Scientist: The target is a rhodanese domain-containing protein from Pseudomonadota, possibly just one domain of it: MNDTIEISASSAIELVKLDLACLIDIRQPFELEAEGTIANAISLPLFQLKKSLGHALNEEEQELLDADLPDPHDVQHFLQLINGLHYTKERILICVCNSGRRSLPATQLFRELGYQRVFSLRGGYRALT

The starting design is an 86-residue minibinder: SPKMSYREVERAIVRLLALQRQRMGEAQALGKPAVIAVVQEIHPKGIAIYRDLTRADETDDAARAELQSRLEALQAEFERLYRAAQ

This is the structural model for those sequences.
């Protein structure tokens, strides 16, 4: 596994088409209301994940978490699904946000949790549209 | 009102959405249907401003200024309706 943490949109699209990768949409639900969803991506909002793991949120991160109307996600359910895709089905995981800024630290978080084949989509959702 | 940067407008919209979430939760807990209706009316307007901002060129000062004006109008509208609905 190379140490490069980013993947281009063209490479990500090809890996997904070959069923070798799965997109993880780490955007907050209000962003999905505004921008739309990504077909077949697993939705795991980053700040819900960080909070469920006991990580501290800075002021801007807390504001983003607080912007959602009550819409509970089952973080443990989605983590179990992601884990199965990564290890059992040997899928590469690709984190996606709107611009690529938040998917970098999301990828690092997954790698700290033990996921090895995790990448950040360069340019985010905007690079797919 | 003072000119806000693109990032300041973005964060102000996020804060408005967060305030709406807080008010919705309080209203649900206290059984205040008029406040719930106000939040439901205003929330899509805030989402629309956020969407238009993220689609705008960050260097387009005219677009940013118009979105700032829409945000300030929506903030004032929410405040008035919320106070009336309490």
């Amino acid at each position: 596994m190379n140490d490069t943490i980013e993947i281009s949109a063209s490479s990500a699209i090809e890996l997904v088409k070959l069923d070798l990768a799965c997109l993880i949409d780490i955007r907050q639900p209000f962003e999905l209301e505004a921008e739309g969803t990504i077909a077949n991506a697993i939705s795991l909002p980053l700040f819900q994940l960080k909070k469920s793991l006991g990580h501290a949120l800075n002021e801007e991160e807390q504001e983003l978490l607080d912007a959602d109307l009550p819409d509970p996600h089952d973080v443990q359910h989605f983590l179990q699904l992601i884990n199965g895709l990564h290890y059992t089905k040997e899928r590469i995981l690709i984190c996606v946000c709107n611009s690529g800024r938040r998917s970098l630290p999301a990828t690092q978080l997954f790698r700290e949790l033990g996921y090895q084949r995790v990448f950040s989509l360069r340019g985010g959702y905007r690079a797919l549209t | 009102s003072p000119k806000m940067s693109y990032r300041e407008v973005e964060r102000a919209i996020v804060r408005l959405l967060a305030l709406q979430r807080q008010r919705m939760g309080e209203a649900q807990a206290l059984g205040k249907p008029a406040v719930i209706a106000v939040v439901q009316e205003i929330h899509p307007k805030g989402i629309a401003i956020y969407r238009d901002l993220t689609r705008a060129d960050e260097t387009d000062d005219a677009a940013r200024a118009e979105l700032q004006s829409r945000l300030e109008a929506l903030q004032a509208e929410f405040e008035r309706l919320y106070r009336a609905a309490q």

Where do they meet?

Colleague: At a mostly helical, acidic site. The binder's first helix lies along target Glu63, Leu64, Asp66 and Ala67, while its second covers target Phe30, Glu33, Ala34 and Glu35. Both reach Leu69 in a target loop. Every structure and outcome here is a computed prediction, not a laboratory measurement.

Scientist: What is your best estimate: does A18K strengthen, weaken or preserve binding?

Colleague: Preserves it, by this estimate. Ala18, in the binder's first helix, rests against target Asp66. Lysine keeps that contact and adds a salt bridge, but binder Arg15 loses its packing against target Glu63. The two effects may cancel, and the starting design stays.

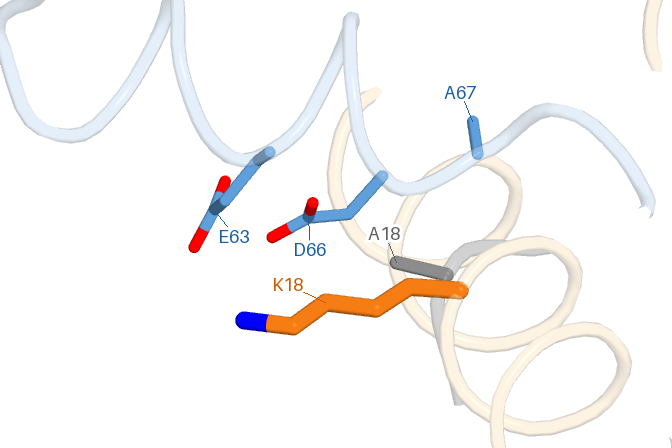
A18K is shown near target Glu63, Asp66 and Ala67, with the old side chain gray, the new one orange and target residues blue. Dashes in these pictures mark polar contacts in a single prediction; a bond that most other predictions lack is treated as absent in the text.

Scientist: Is the A73K variant a tighter or a looser binder than the start?

Colleague: Neither; predicted affinity is about the same. Position 73 is in the binder's third helix, where neither residue makes lasting contact with the target. Alanine stays.

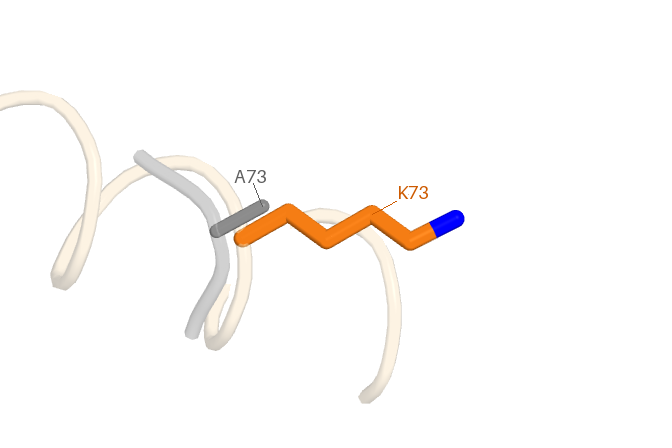
A73K is shown with no target residue close enough to draw.

Scientist: Would A18Y strengthen the binder's grip?

Colleague: No, it greatly weakens the predicted grip. Alanine fits against target Asp66, whereas the tyrosine variant cannot be placed reliably. The ring may be too bulky, though there is no trustworthy structure to confirm that.

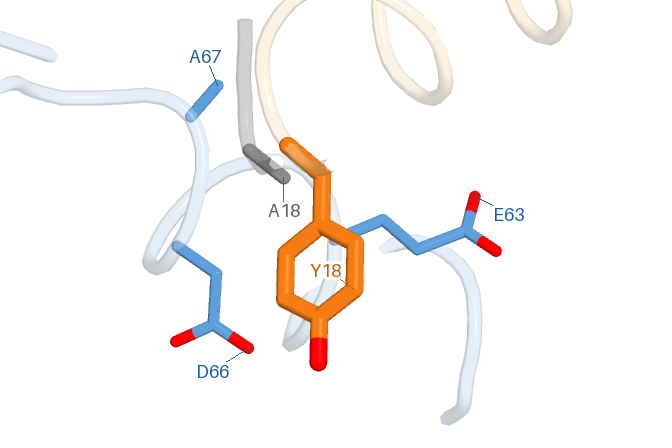
A18Y is shown beside target Glu63, Asp66 and Ala67.

Scientist: Does A18L hurt binding?

Colleague: Yes, predicted binding suffers badly, and again no dependable arrangement emerges. Since lysine is tolerated, size alone is an unlikely cause. Perhaps a bulky, largely nonpolar group shields target Asp66 from water without offering it a charge partner. The binder keeps Ala18.

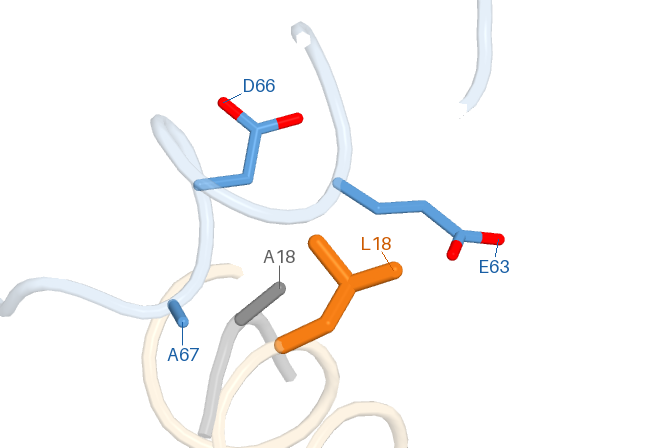
A18L is shown beside target Glu63, Asp66 and Ala67.

Scientist: Can the H43R variant out-bind the starting design?

Colleague: Yes, it is predicted to. His43, in the binder's second helix, hydrogen-bonds to target Glu33 and leans on Leu69. Arginine keeps the Leu69 contact, forms a salt bridge with Glu33 and hydrogen-bonds to the backbone of target Ala67. Its reach and positive charge seem to suit this acidic spot. Binder Arg21 also gains contact with target Pro70. This becomes the best design so far.

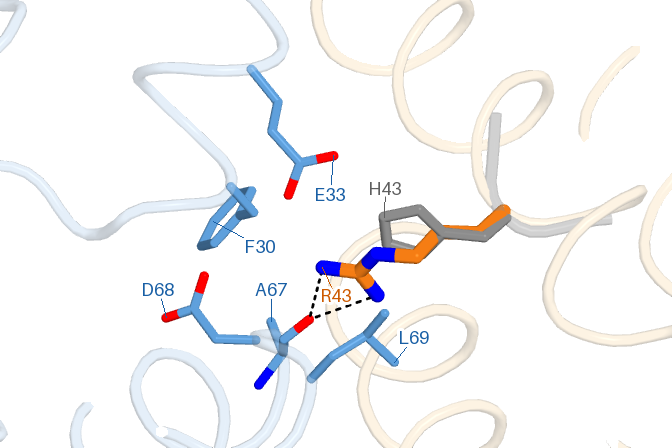
H43R is shown among target Phe30, Glu33, Ala67, Asp68 and Leu69.

Scientist: Would you estimate that adding G25A strengthens, weakens or preserves binding?

Colleague: Strengthens, by this estimate. Gly25, in the binder's first helix, has no stable target contact. Alanine just grazes target Pro70, and binder Met24 now settles against that proline. Alanine also favors helices more than glycine does, so it may steady this stretch. G25A is carried forward with H43R.

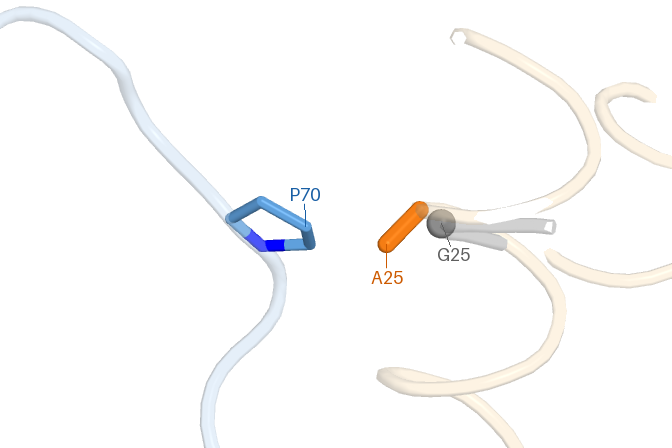
G25A is shown near target Pro70.

Scientist: Relative to the best design so far, is the D61E variant tighter or looser?

Colleague: Neither; modelled affinity roughly matches. Neither acid engages the target from this position in the binder's third helix. Binder Arg11 picks up contact with target Glu60, without evident benefit, and the edit is dropped.

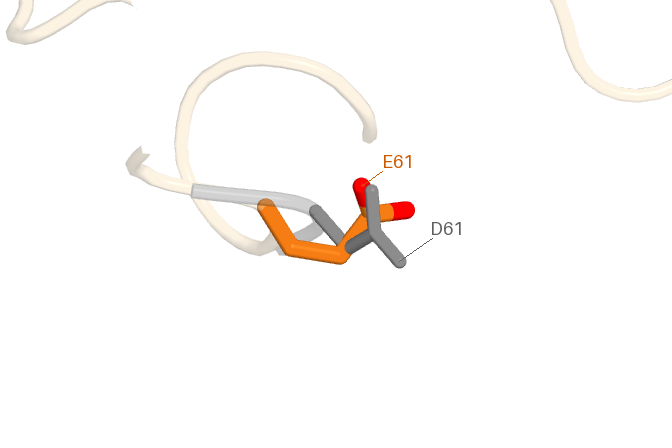
D61E is shown with no target residue near enough to include.

Scientist: Would R43V strengthen the grip?

Colleague: No, the computed grip is far weaker. Valine loses arginine's contacts with target Glu33, Ala67 and Leu69, presumably because it is short and nonpolar. Binder Arg21 also trades its hydrogen bonds to the backbone of target Asp68 and Leu69 for one to Ala67.

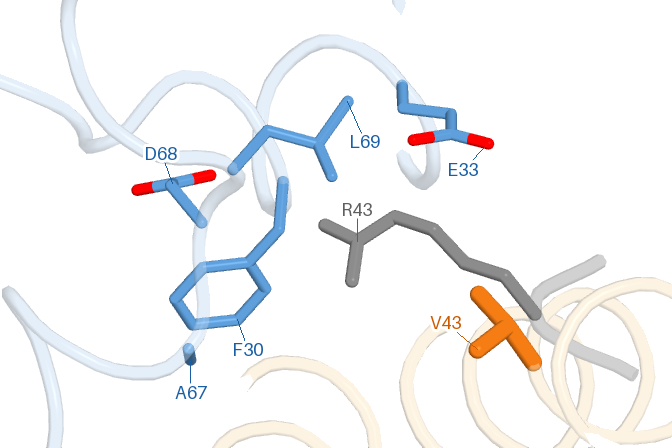
R43V is shown among target Phe30, Glu33, Ala67, Asp68 and Leu69.

Scientist: With H43R/G25A in place, does A18K hurt binding?

Colleague: No, predicted binding is essentially unchanged. Lysine again adds a salt bridge to target Asp66, this time with nothing lost elsewhere. The bridge may only repay the cost of shedding water and restraining a flexible side chain. Alanine stays.

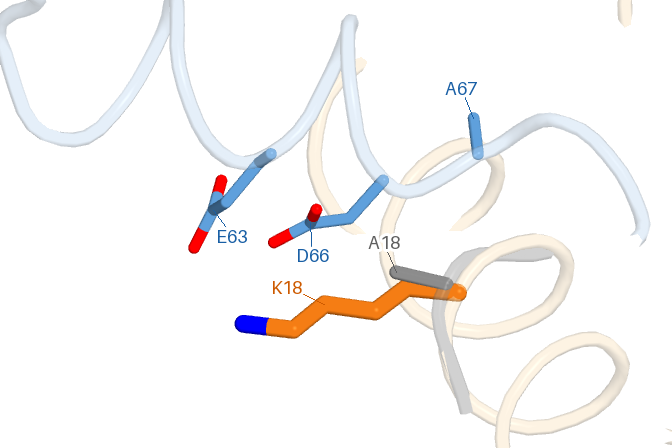
A18K is shown near target Glu63, Asp66 and Ala67.

Scientist: Can the L17Y variant out-bind the best design so far?

Colleague: No, it is predicted to fall short. Leu17, in the binder's first helix, nestles against target Phe30 and Ala67, as does tyrosine. Among other rearrangements, however, binder Arg43 swaps its salt bridge from target Glu33 to Asp68. The larger, more polar side chain may fit this nonpolar patch less well.

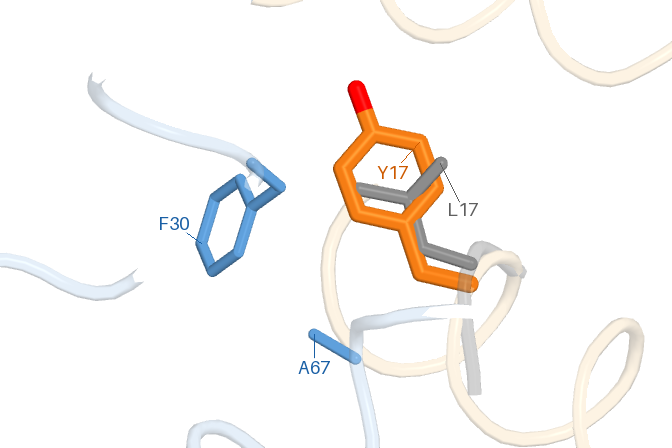
L17Y is shown against target Phe30 and Ala67.

Scientist: What is your estimate for Q28F: stronger, weaker or preserved binding?

Colleague: Much weaker, by this estimate. Gln28, in the binder's first helix, only brushes target Pro70, and phenylalanine finds no lasting contact. Binder Thr54 gains a backbone hydrogen bond to target Arg126. These small changes don't explain so large a loss.

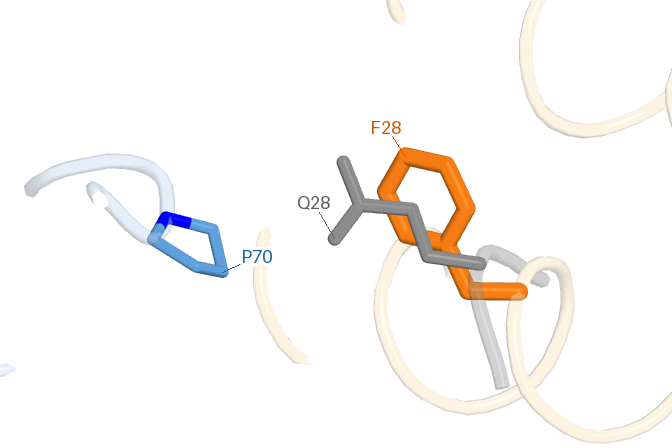
Q28F is shown near target Pro70.

Scientist: Is the I47V variant tighter or looser than the best design so far?

Colleague: Far looser, as modelled. Ile47, in the binder's second helix, sits against target Glu33 and Ala34, and valine touches both too. The contacts leave the drop unexplained, though a side chain one carbon smaller may fill the space less snugly.

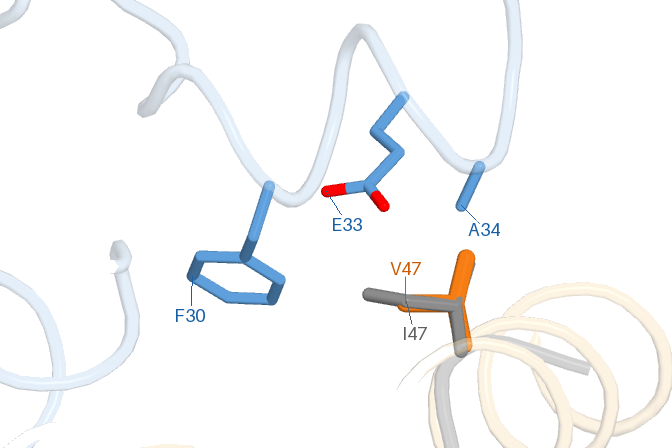
I47V is shown beside target Phe30, Glu33 and Ala34.

Scientist: Would R43Y strengthen the binder's hold?

Colleague: No, it weakens the predicted hold. Tyrosine retains the hydrogen bond to target Ala67's backbone and the contact with Leu69, but cannot form the salt bridge to Glu33. Binder Arg21 and Met24 also lose contacts with the target loop. The missing charge plausibly matters, while the retained contacts may explain why tyrosine costs less than valine.

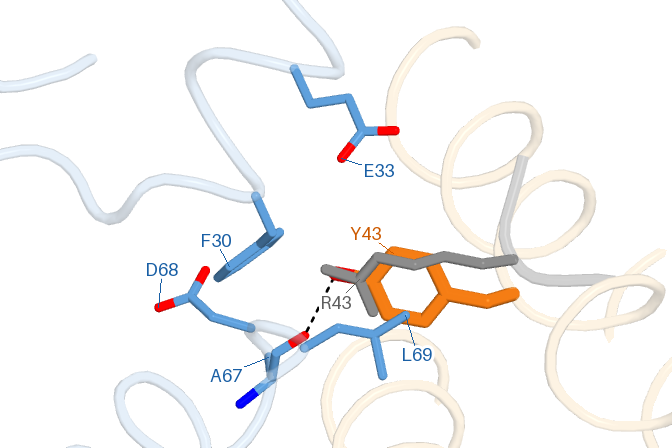
R43Y is shown among target Phe30, Glu33, Ala67, Asp68 and Leu69.

Scientist: Does R21A hurt binding?

Colleague: No, it helps predicted binding. Arg21, in the binder's first helix, touches target Asp66, Asp68, Leu69 and Pro70 and hydrogen-bonds to the loop's backbone. Alanine keeps only the Leu69 contact. Elsewhere, binder Thr54 gains a backbone hydrogen bond to target Arg126, and binder Arg7 loses a salt bridge to target Glu60. The contacts don't readily explain the gain; perhaps a small residue lets the loop settle with less strain. H43R/G25A/R21A is now the best design so far.

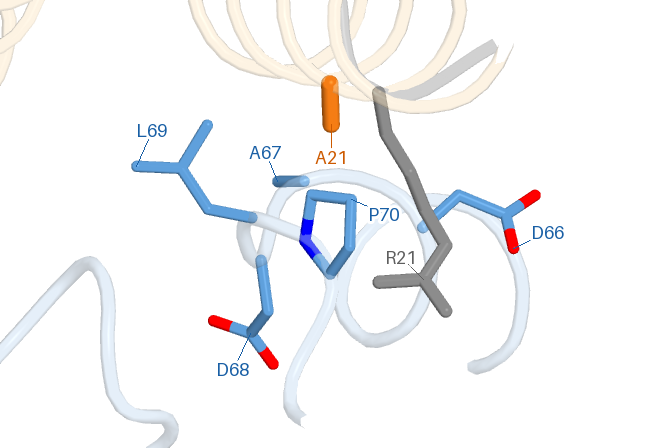
R21A is shown beside target Asp66, Ala67, Asp68, Leu69 and Pro70.

Scientist: Can the R43D variant out-bind that design?

Colleague: No, it falls far short in the prediction. Aspartate still touches target Leu69, but puts a negative charge beside Glu33, probably turning attraction into repulsion. The binder shifts on the target: its Met24 leaves target Leu69, and its Arg55 loses a salt bridge with target Glu35.

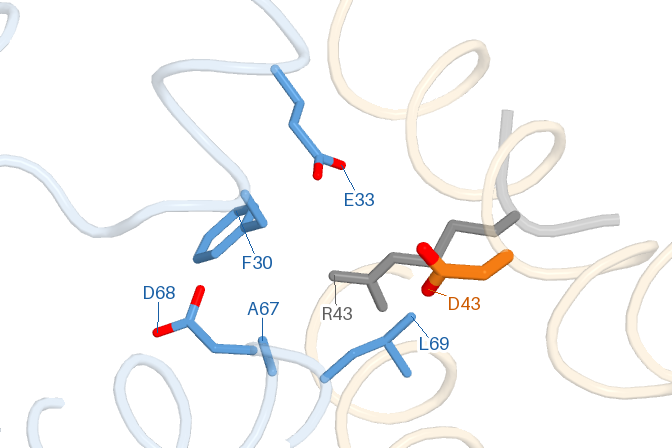
R43D is shown among target Phe30, Glu33, Ala67, Asp68 and Leu69.

Scientist: Do you expect I47L to strengthen, weaken or preserve binding?

Colleague: Preserve it, by this estimate. Leucine keeps the contacts with target Glu33 and Ala34 and also reaches Phe30, while binder Tyr50 gains a hydrogen bond to target Glu31. Taken with valine's result, this suggests that volume matters more here than branching. Isoleucine stays.

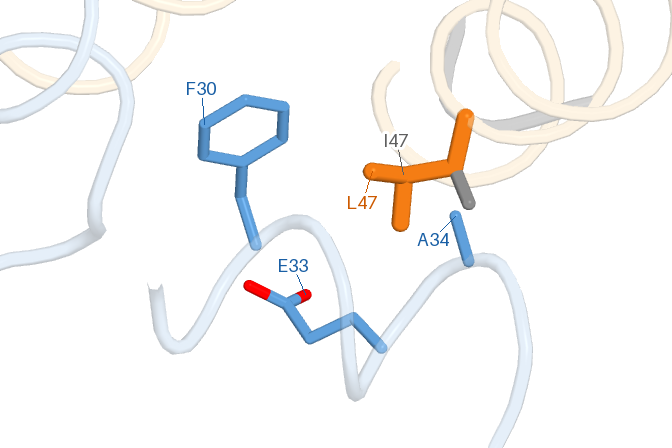
I47L is shown beside target Phe30, Glu33 and Ala34.

Scientist: With R21A now present, is the L17Y variant tighter or looser?

Colleague: Looser, as predicted. Tyrosine again touches target Phe30 and Ala67, as leucine does. Binder Arg7 regains its salt bridge to target Glu60, and binder Arg51 hydrogen-bonds to target Ala34's backbone, but binder Thr54 loses its bond to target Arg126. This time binder Arg43 keeps its salt bridge, so tyrosine's own fit is the likelier common cause.

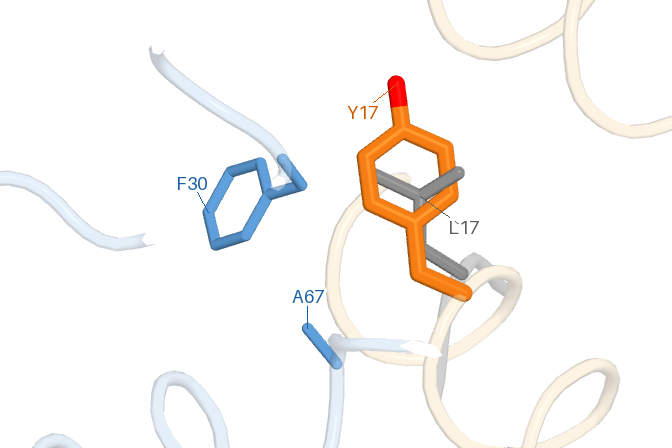
L17Y is shown against target Phe30 and Ala67.

Scientist: Which design is best overall?

Colleague: R21A/G25A/H43R, which is predicted to bind far better than the start, with a confidently modelled interface. Its sequence is: SPKMSYREVERAIVRLLALQAQRMAEAQALGKPAVIAVVQEIRPKGIAIYRDLTRADETDDAARAELQSRLEALQAEFERLYRAAQ

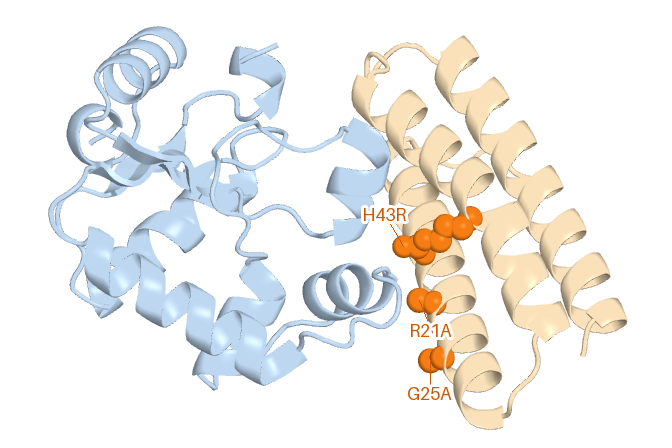
The final complex is shown with the target pale blue, the binder pale orange and the R21A/G25A/H43R side chains as orange spheres.

Scientist: So what does this target want from a binder?

Colleague: The predictions favor a long, positive side chain at binder position 43, where arginine links target Glu33, Ala67 and Leu69. They favor leucine at 17, against target Phe30 and Ala67, and isoleucine or leucine at 47, against target Glu33 and Ala34. Alanine suits 21 and 25, beside the target loop, and suffices at 18. Around these, binder Arg11 and Arg15 pair with target Glu63, and binder Arg55 with target Glu35, while binder Val14, Met24 and Tyr50 supply packing, though no variant tests those positions.

On the binder, the predictions disfavor leucine or tyrosine at 18, tyrosine at 17, phenylalanine at 28, valine at 47, and giving up arginine at 43, especially for a short or acidic residue. Even on this acidic surface, an extra salt bridge need not improve predicted binding: where the charge sits appears to matter more than how much there is.